Biochemist: What surface does the binder cover on our target, a DUF1905 domain-containing protein from Burkholderiaceae? The target sequence is MKRIYTYKGFEIAVELEPVWEASGNITLLPPRGFIAVVHIRTAGATRLMIAPIRLTADNQQPFATEAAALMAGFSAGQRVVDDTLVQ

The starting binder is NNENEISDEEFSRVFQKLFRVMRRYFERNRASNWEEIDAEELLDALSELFEDDFDELDEEAREFFKEFLEEFRDDPEDFVRVMWRFLMAR

This is the structural model for those sequences.
């Protein structure tokens, strides 16, 4: 899943990376969780402003739900943009 | 999990409002850590916010975000812990 929004002239994209069990057949098992991958760019540009940010829950565990991963990703993206605009 | 029925612009407005309210809630409660936050009370307050403050959102968008927040009810303390980390920590 991937959601994009514009914030203060930047595009913040959060892409969810599913984390699978080590069974090898991921089509038969639900994912264990999700890593949030945050991409930030100036609105309308193709080049990323920074390297993508990979976010996990506590103890480097994947987020338990898509909702949690999205909320964390957009929160972090907003903070990066706000920090960039402050300097 | 619902389909993406709302526009990216509406999604952005909702999340920006949501994060401001959560940050203010954490600050107003003067918690030293996330464990002092009543997680179910916070989720209730956030759900009520979407009832009134988004009159410009259609019914599908309101329902989407109410259902979105309900996903956290299975482990509300985890929700608060995660949000504290990303909203309050610097």
């Amino acid at each position: 899943m991937k959601r994009i929004y514009t914030y203060k002239g930047f595009e913040i994209a959060v892409e969810l990376e599913p984390v699978w069990e080590a069974s090898g057949n991921i089509t038969l098992l639900p994912p264990r969780g999700f890593i949030a991958v945050v991409h930030i760019r100036t609105a309308g540009a193709t080049r990323l402003m920074i390297a993508p940010i990979r976010l996990t829950a506590d103890n480097q565990q994947p987020f338990a739900t898509e909702a949690a991963a999205l909320m964390a990703g957009f929160s972090a993206g907003q903070r990066v943009v706000d920090d960039t605009l402050v300097q | 999990n619902n389909e993406n029925e709302i526009s990216d612009e509406e999604f952005s407005r909702v999340f920006q409002k949501l994060f401001r309210v959560m940050r203010r809630y954490f600050e107003r409660n003067r918690a030293s850590n996330w464990e002092e936050i009543d997680a179910e009370e916070l989720l209730d307050a956030l759900s009520e916010l979407f009832e009134d403050d988004f009159d410009e959102l259609d019914e599908e968008a309101r329902e989407f975000f109410k259902e979105f927040l309900e996903e956290f009810r299975d482990d509300p303390e985890d929700f608060v812990r995660v949000m504290w980390r990303f909203l309050m920590a610097r």

Structural biologist: It covers a largely hydrophobic helix face around the target's Met71 and Phe74, flanked by the N-terminal stretch from Arg3 to Tyr7 and a loop carrying Asp58. The binder's first, third and fourth helices make most of the contacts. Every structure and outcome here is computed, and none rests on a binding measurement.

Biochemist: Taking that binder as the working design, what does F11M+F72E do?

Structural biologist: The pair is predicted to be harmless, and the working design stays. Binder residue 11 trades the target's Arg3 and Phe74 for Tyr5. Residue 72 leaves the target's Ala67, Ala68 and Met71 and hydrogen-bonds to Thr65, so new contacts may offset the lost packing.

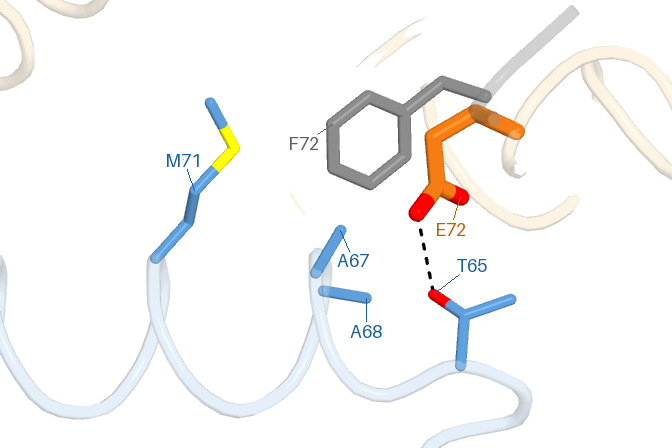
F72E beside the target's Thr65, Ala67, Ala68 and Met71, with the old side chain gray, the new one orange and target residues blue. Each close-up shows one of several predicted models, with close polar atoms joined by dashes; the text goes by what most predictions agree on, which may be fewer bonds.

Biochemist: How about D8Q+F68L?

Structural biologist: That mutant is expected to be a weaker binder, with no reliable placement on the target. The binder's Asp8 forms a salt bridge with the target's Arg3, which neutral glutamine cannot keep, while Phe68 rests on the target's Ala67 and Met71. Either swap could be responsible.

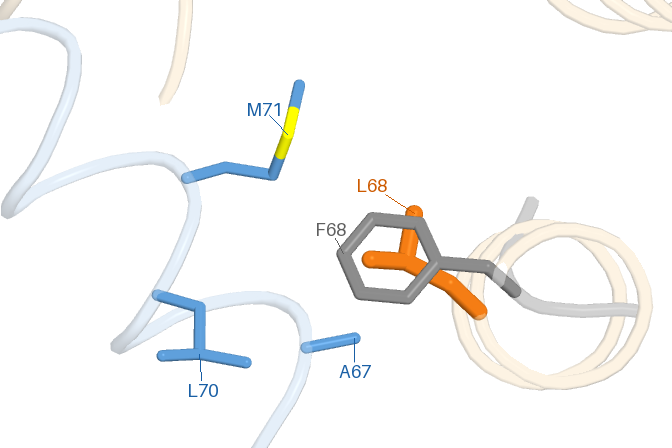
F68L with the target's Ala67, Leu70 and Met71.

Biochemist: And D8F alone?

Structural biologist: It is predicted to be harmful, and the pose becomes uncertain. Both replacements of the binder's Asp8 remove the charge facing the target's Arg3, which suggests that this pairing helps position the first helix.

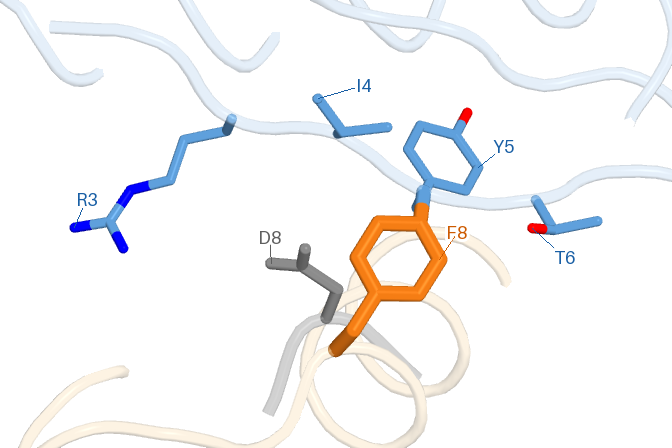
D8F near the target's Arg3, Ile4, Tyr5 and Thr6.

Biochemist: What happens with L18E+F86M?

Structural biologist: Expect reduced affinity, with no dependable pose. The binder's Leu18 has no steady target contact here, but Phe86 sits against the target's Leu55, Phe63 and Ala72. Methionine may fill that hollow poorly, or a charge at 18 may unsettle the binder itself.

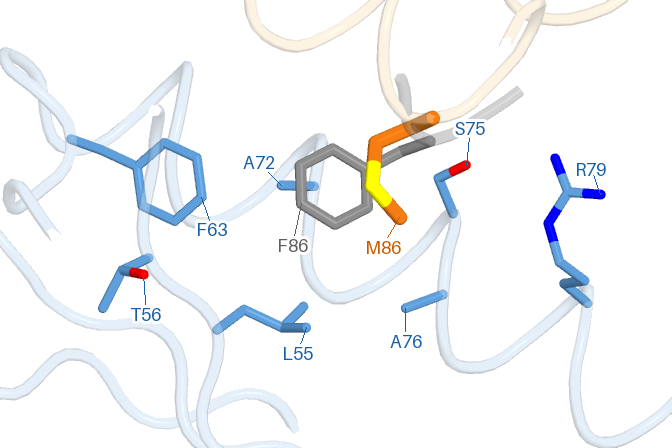
F86M among target residues including Leu55, Phe63, Ala72 and Ser75.

Biochemist: What about Q16L+F72N?

Structural biologist: Harmful, by prediction, and the binder cannot be placed with confidence. Its Gln16 lies against the target's Tyr7, and Phe72 covers Ala67, Ala68 and Met71 on the target helix. The earlier mutant tolerates a polar residue at 72, which casts some suspicion on Leu16 without isolating it.

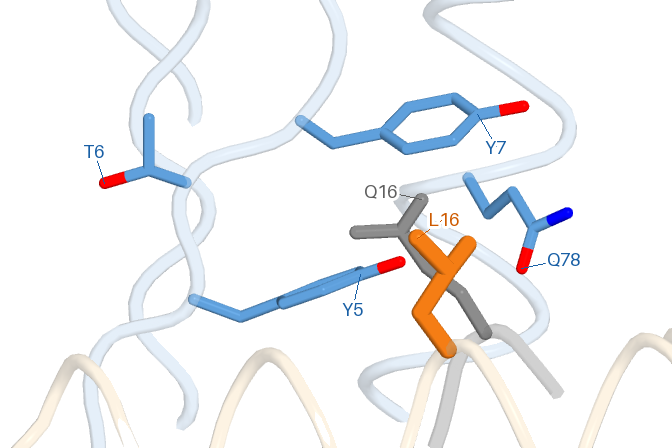
Q16L with the target's Tyr5, Thr6, Tyr7 and Gln78.

Biochemist: Does N4D change anything?

Structural biologist: It is expected to leave affinity about the same, so it is not adopted. The binder's Asn4 only grazes the target's Arg3, and aspartate makes no lasting contact. A nearby opposite charge does not guarantee a salt bridge.

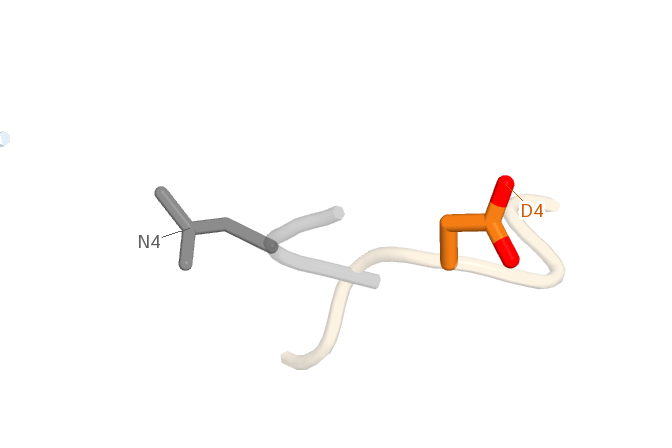
N4D, with the old binder laid onto the new pose and no target residue close enough to draw.

Biochemist: How does F15L+E67K fare?

Structural biologist: It is expected to enhance affinity and becomes the working design. In the binder's first helix, Phe15 contacts the target's Met71 and Phe74, while the smaller leucine keeps only Phe74. Neither glutamate nor lysine at binder position 67 makes a steady contact in this comparison. Leucine may fit more easily, or the charge reversal may suit the target's acidic Glu66, but the contacts don't settle it.

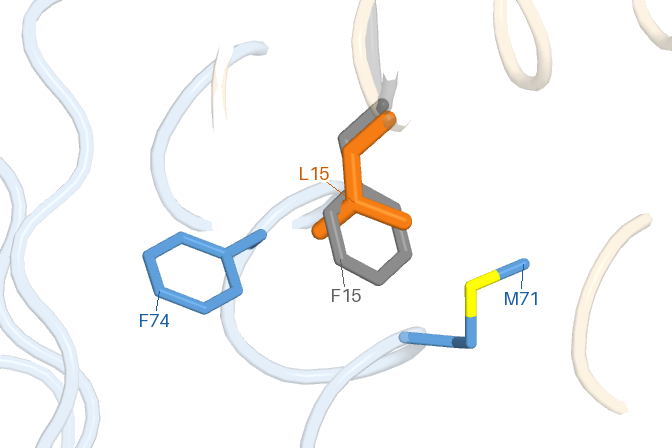
F15L beside the target's Met71 and Phe74.

Biochemist: With those swaps in place, what does R85Y do?

Structural biologist: It is predicted to give a weaker binder whose pose is unresolved. Arg85, in the binder's fourth helix, hydrogen-bonds to the backbone of the target's Thr56 and pairs with its Asp58. Tyrosine lacks the charge and the multiple donors that seem to suit this loop.

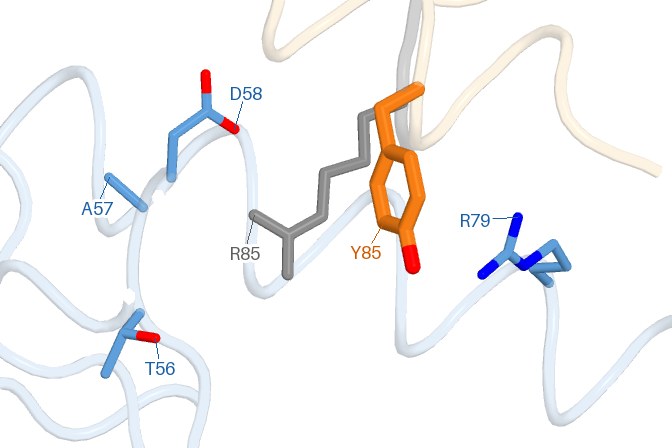
R85Y with the target's Thr56, Ala57, Asp58 and Arg79.

Biochemist: And Q16I+R85Y?

Structural biologist: That is predicted to be very harmful, again without a trustworthy pose. In the working design, the binder's Gln16 hydrogen-bonds to the target's Tyr5 and lies against both Tyr5 and Tyr7. Isoleucine cannot make that side-chain bond, which may explain why the pair fares worse than R85Y alone.

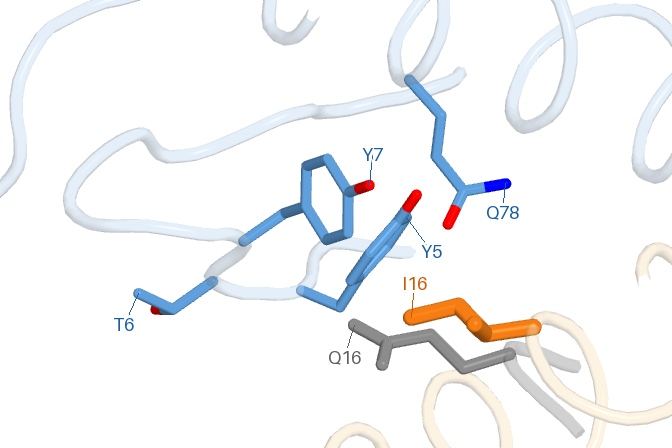
Q16I near the target's Tyr5, Thr6, Tyr7 and Gln78.

Biochemist: What does F68M do?

Structural biologist: It is expected to make a much stronger binder, and it joins the working design. In the third helix, methionine keeps the ring's contact with the target's Met71 but gives up Ala67. The binder's Phe72 also lifts off the target's Ala67 and Ala68. Meanwhile, binder Phe11 reaches target Met1, and binder Ser12 gains a hydrogen bond to the target's Ile4 backbone and packing against Thr6. I infer that a flexible, unbranched side chain lets the first helix seat better.

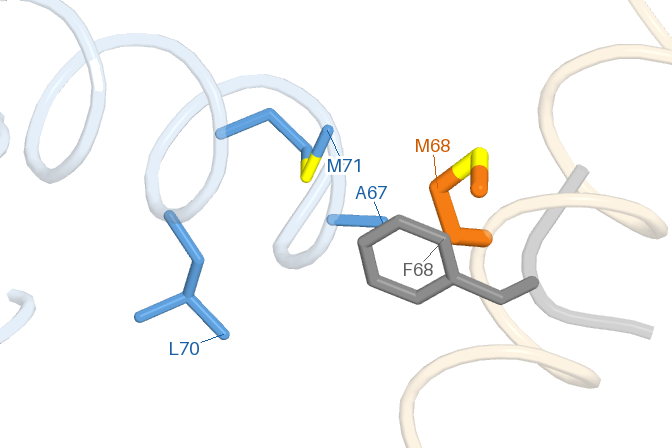
F68M beside the target's Ala67, Leu70 and Met71.

Biochemist: From there, what about S12N?

Structural biologist: It is expected to reduce affinity sharply. The binder's Ser12 hydrogen-bonds to the target backbone at both Ile4 and Thr6, and asparagine keeps only the Thr6 bond. The salt bridge from binder Asp8 to target Arg3 also goes. The larger side chain probably crowds the target's strand.

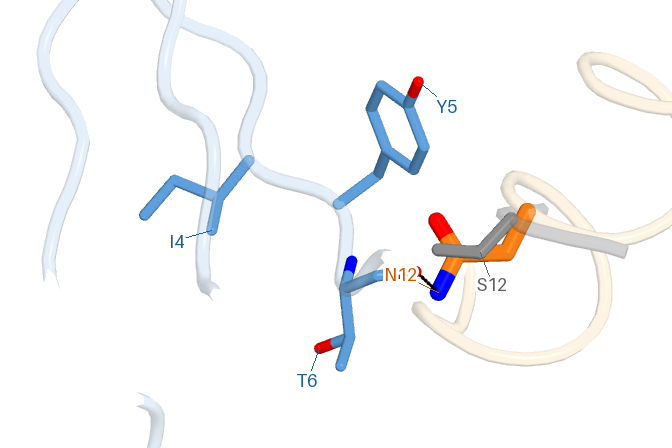
S12N against the target's Ile4, Tyr5 and Thr6.

Biochemist: How does D78Q come out?

Structural biologist: Harmless, in the prediction, and it is not kept. Asp78 in the binder's fourth helix has no persistent target contact, and glutamine just brushes the target's Ala64, so this position appears peripheral.

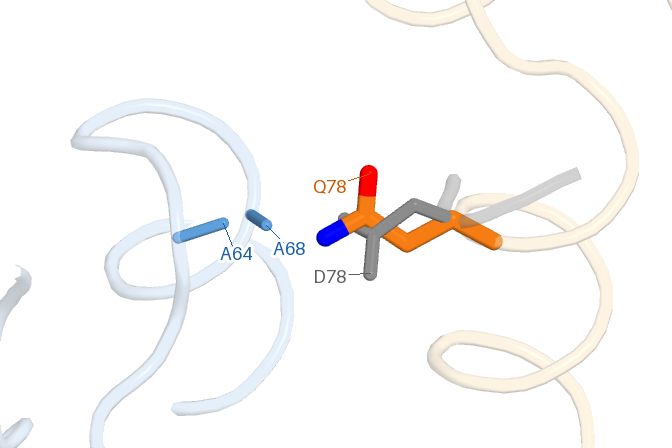
D78Q near the target's Ala64 and Ala68.

Biochemist: And L18M?

Structural biologist: Predicted affinity is essentially unchanged, so leucine stays. The binder's Leu18 now touches the target's Met71, a contact that methionine loses, while binder Phe64 shifts from the target's Met1 toward Phe74. The hydrophobic patch seems able to absorb this rearrangement.

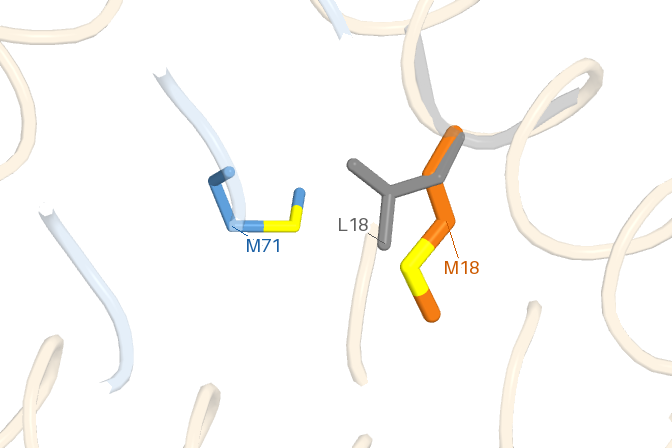
L18M with the target's Met71.

Biochemist: What is the effect of F72L?

Structural biologist: It is predicted to be highly harmful. The binder's Phe72 no longer has a steady target contact, whereas leucine settles onto the target's Ala67 and Ala68. However, binder Ser12 loses its bond to target Ile4, and binder Phe64 leaves target Met71. The ring may support the arrangement reached with Met68, which would explain why the starting design tolerates its loss in F11M+F72E.

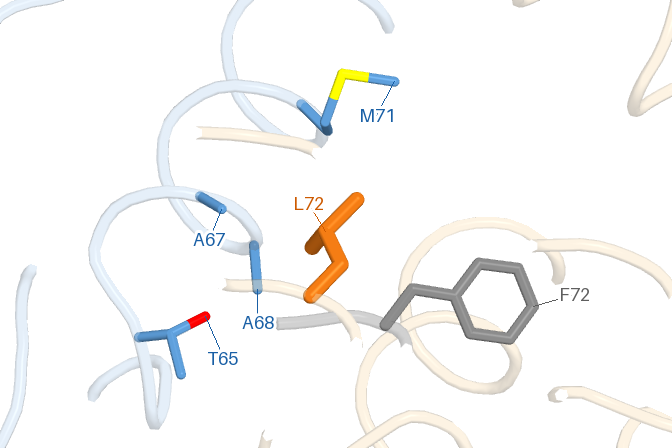
F72L with the target's Thr65, Ala67, Ala68 and Met71.

Biochemist: How about L15M+D78Q?

Structural biologist: This is expected to be a far weaker binder. The binder's Leu15 now nestles among the target's Tyr5, Met71 and Phe74. Methionine loses Phe74, and binder Ser12 again lets go of target Ile4. Gln78 only skims the target and is predicted to be harmless alone, so Met15 is the likely cause.

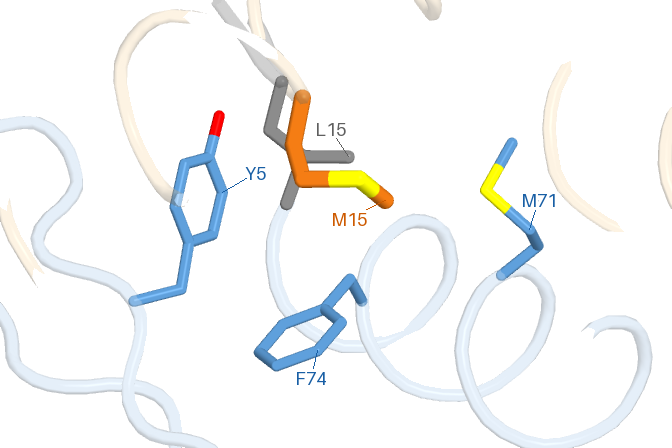
L15M among the target's Tyr5, Met71 and Phe74.

Biochemist: What about N4D+S12N?

Structural biologist: The pair is expected to reduce affinity, though less than S12N alone. The binder's Asn12 still lacks the bond to target Ile4. Binder Asp4 gains a backbone-to-backbone hydrogen bond with target Lys2, and binder Glu5 pairs with target Arg41, which may partly compensate.

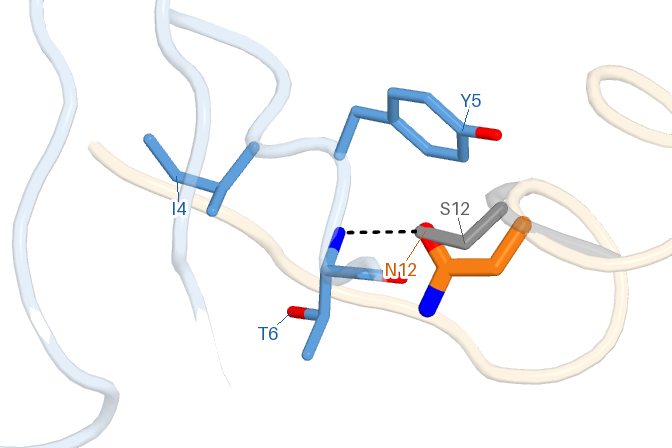
S12N beside the target's Ile4, Tyr5 and Thr6.

Biochemist: And N4D+L15M?

Structural biologist: The prediction is for a much weaker binder. Binder Asp4 makes no stable contact, and Met15 touches the same target residues as leucine. Yet the binder's Asp8 and Ser12 lose their holds on the target's Arg3 and Ile4. Methionine may reach the same neighbors while holding the helix slightly out of place.

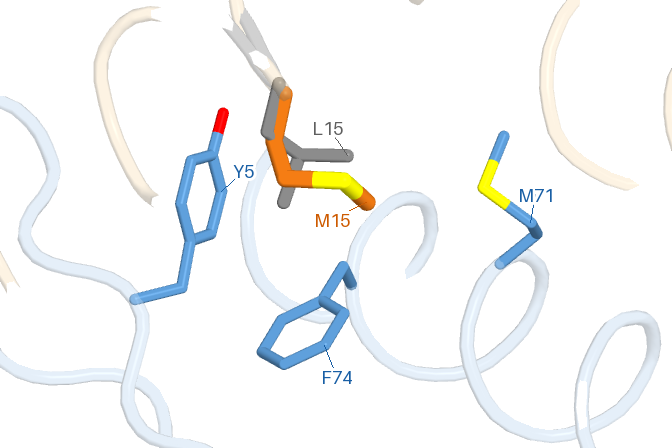
L15M with the target's Tyr5, Met71 and Phe74.

Biochemist: What does L15M+R85K give?

Structural biologist: A large drop in expected affinity. The binder's Met15 again keeps leucine's neighbors while Asp8 parts from the target's Arg3. Lys85 preserves the salt bridge to the target's Asp58 but loses arginine's backbone bonds to Thr56 and Ala57. The other Met15 mutants fare similarly, so lysine's own cost is unclear.

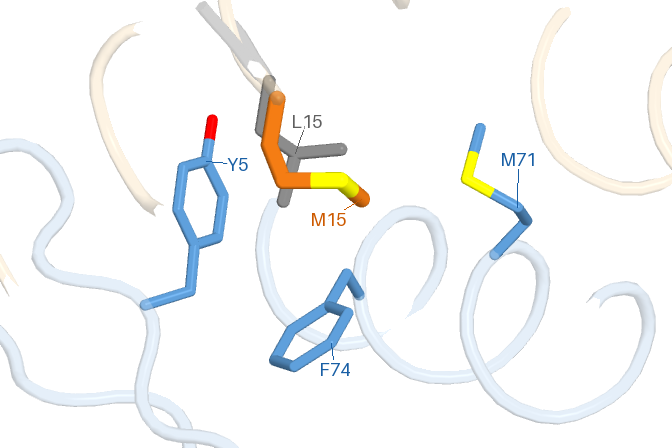
L15M next to the target's Tyr5, Met71 and Phe74.

Biochemist: How does R23I+E71R fare?

Structural biologist: It is predicted to be severely harmful, and no convincing pose emerges. Removing the binder's Arg23 should relieve repulsion from the target's Arg79. But the binder's Glu71 hydrogen-bonds to the target's Thr65 and Ala67 backbone at the start of a helix, where a carboxylate is typically well suited. Arginine there is the plausible culprit, though neither swap is tested alone.

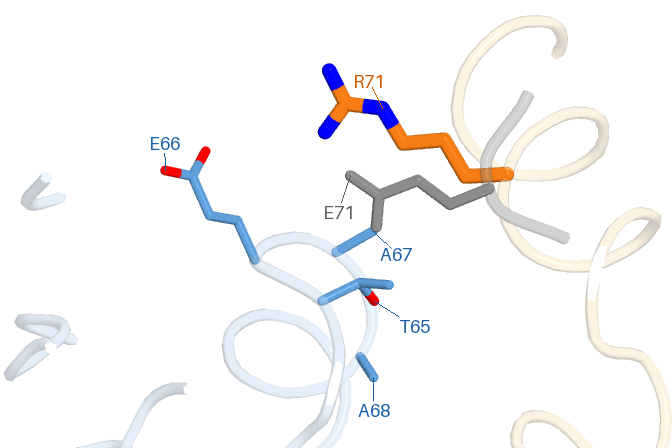
E71R near the target's Thr65, Glu66, Ala67 and Ala68.

Biochemist: Which design is best overall?

Structural biologist: The one carrying F15L+E67K+F68M, which is expected to be a much stronger binder than the start and has a confidently modelled interface. In it, the binder's Lys67 forms a salt bridge with the target's Glu66. Its sequence is NNENEISDEEFSRVLQKLFRVMRRYFERNRASNWEEIDAEELLDALSELFEDDFDELDEEAREFFKKMLEEFRDDPEDFVRVMWRFLMAR

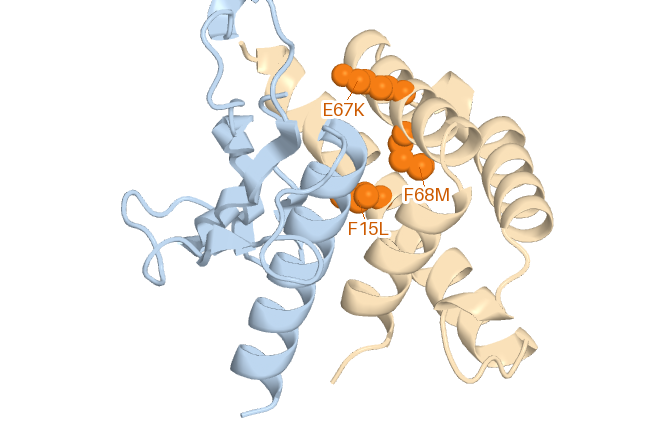
The whole final complex, with the target pale blue, the binder pale orange and side chains that differ from the start as orange spheres.

Biochemist: So what does this target want from a binder?

Structural biologist: The predictions favor carefully sized hydrophobic side chains over the target's Met71 and Phe74, notably the binder's Leu15 and Met68, alongside Phe11 and Phe19. Binder Phe86 fills the hollow by the target's Leu55 and Phe63, and Phe72 seems to help indirectly.

Around that core, they favor polar anchors on the binder: an acid at 8 for the target's Arg3, a small serine at 12 for the Ile4 and Thr6 backbone, glutamine at 16 against Tyr5 and Tyr7, glutamate at 71 for Thr65, and arginine at 85 for the Asp58 loop. The evidence for 16, 71 and 86 comes only from paired swaps.

Binder positions 4, 18 and 78 tolerate conservative changes. The predictions argue against methionine at 15, asparagine at 12, leucine at 72 and removing the charges at 8 or 85. A swap that keeps or adds local contacts can still lower expected affinity, apparently by loosening the first helix from the target's N-terminal stretch.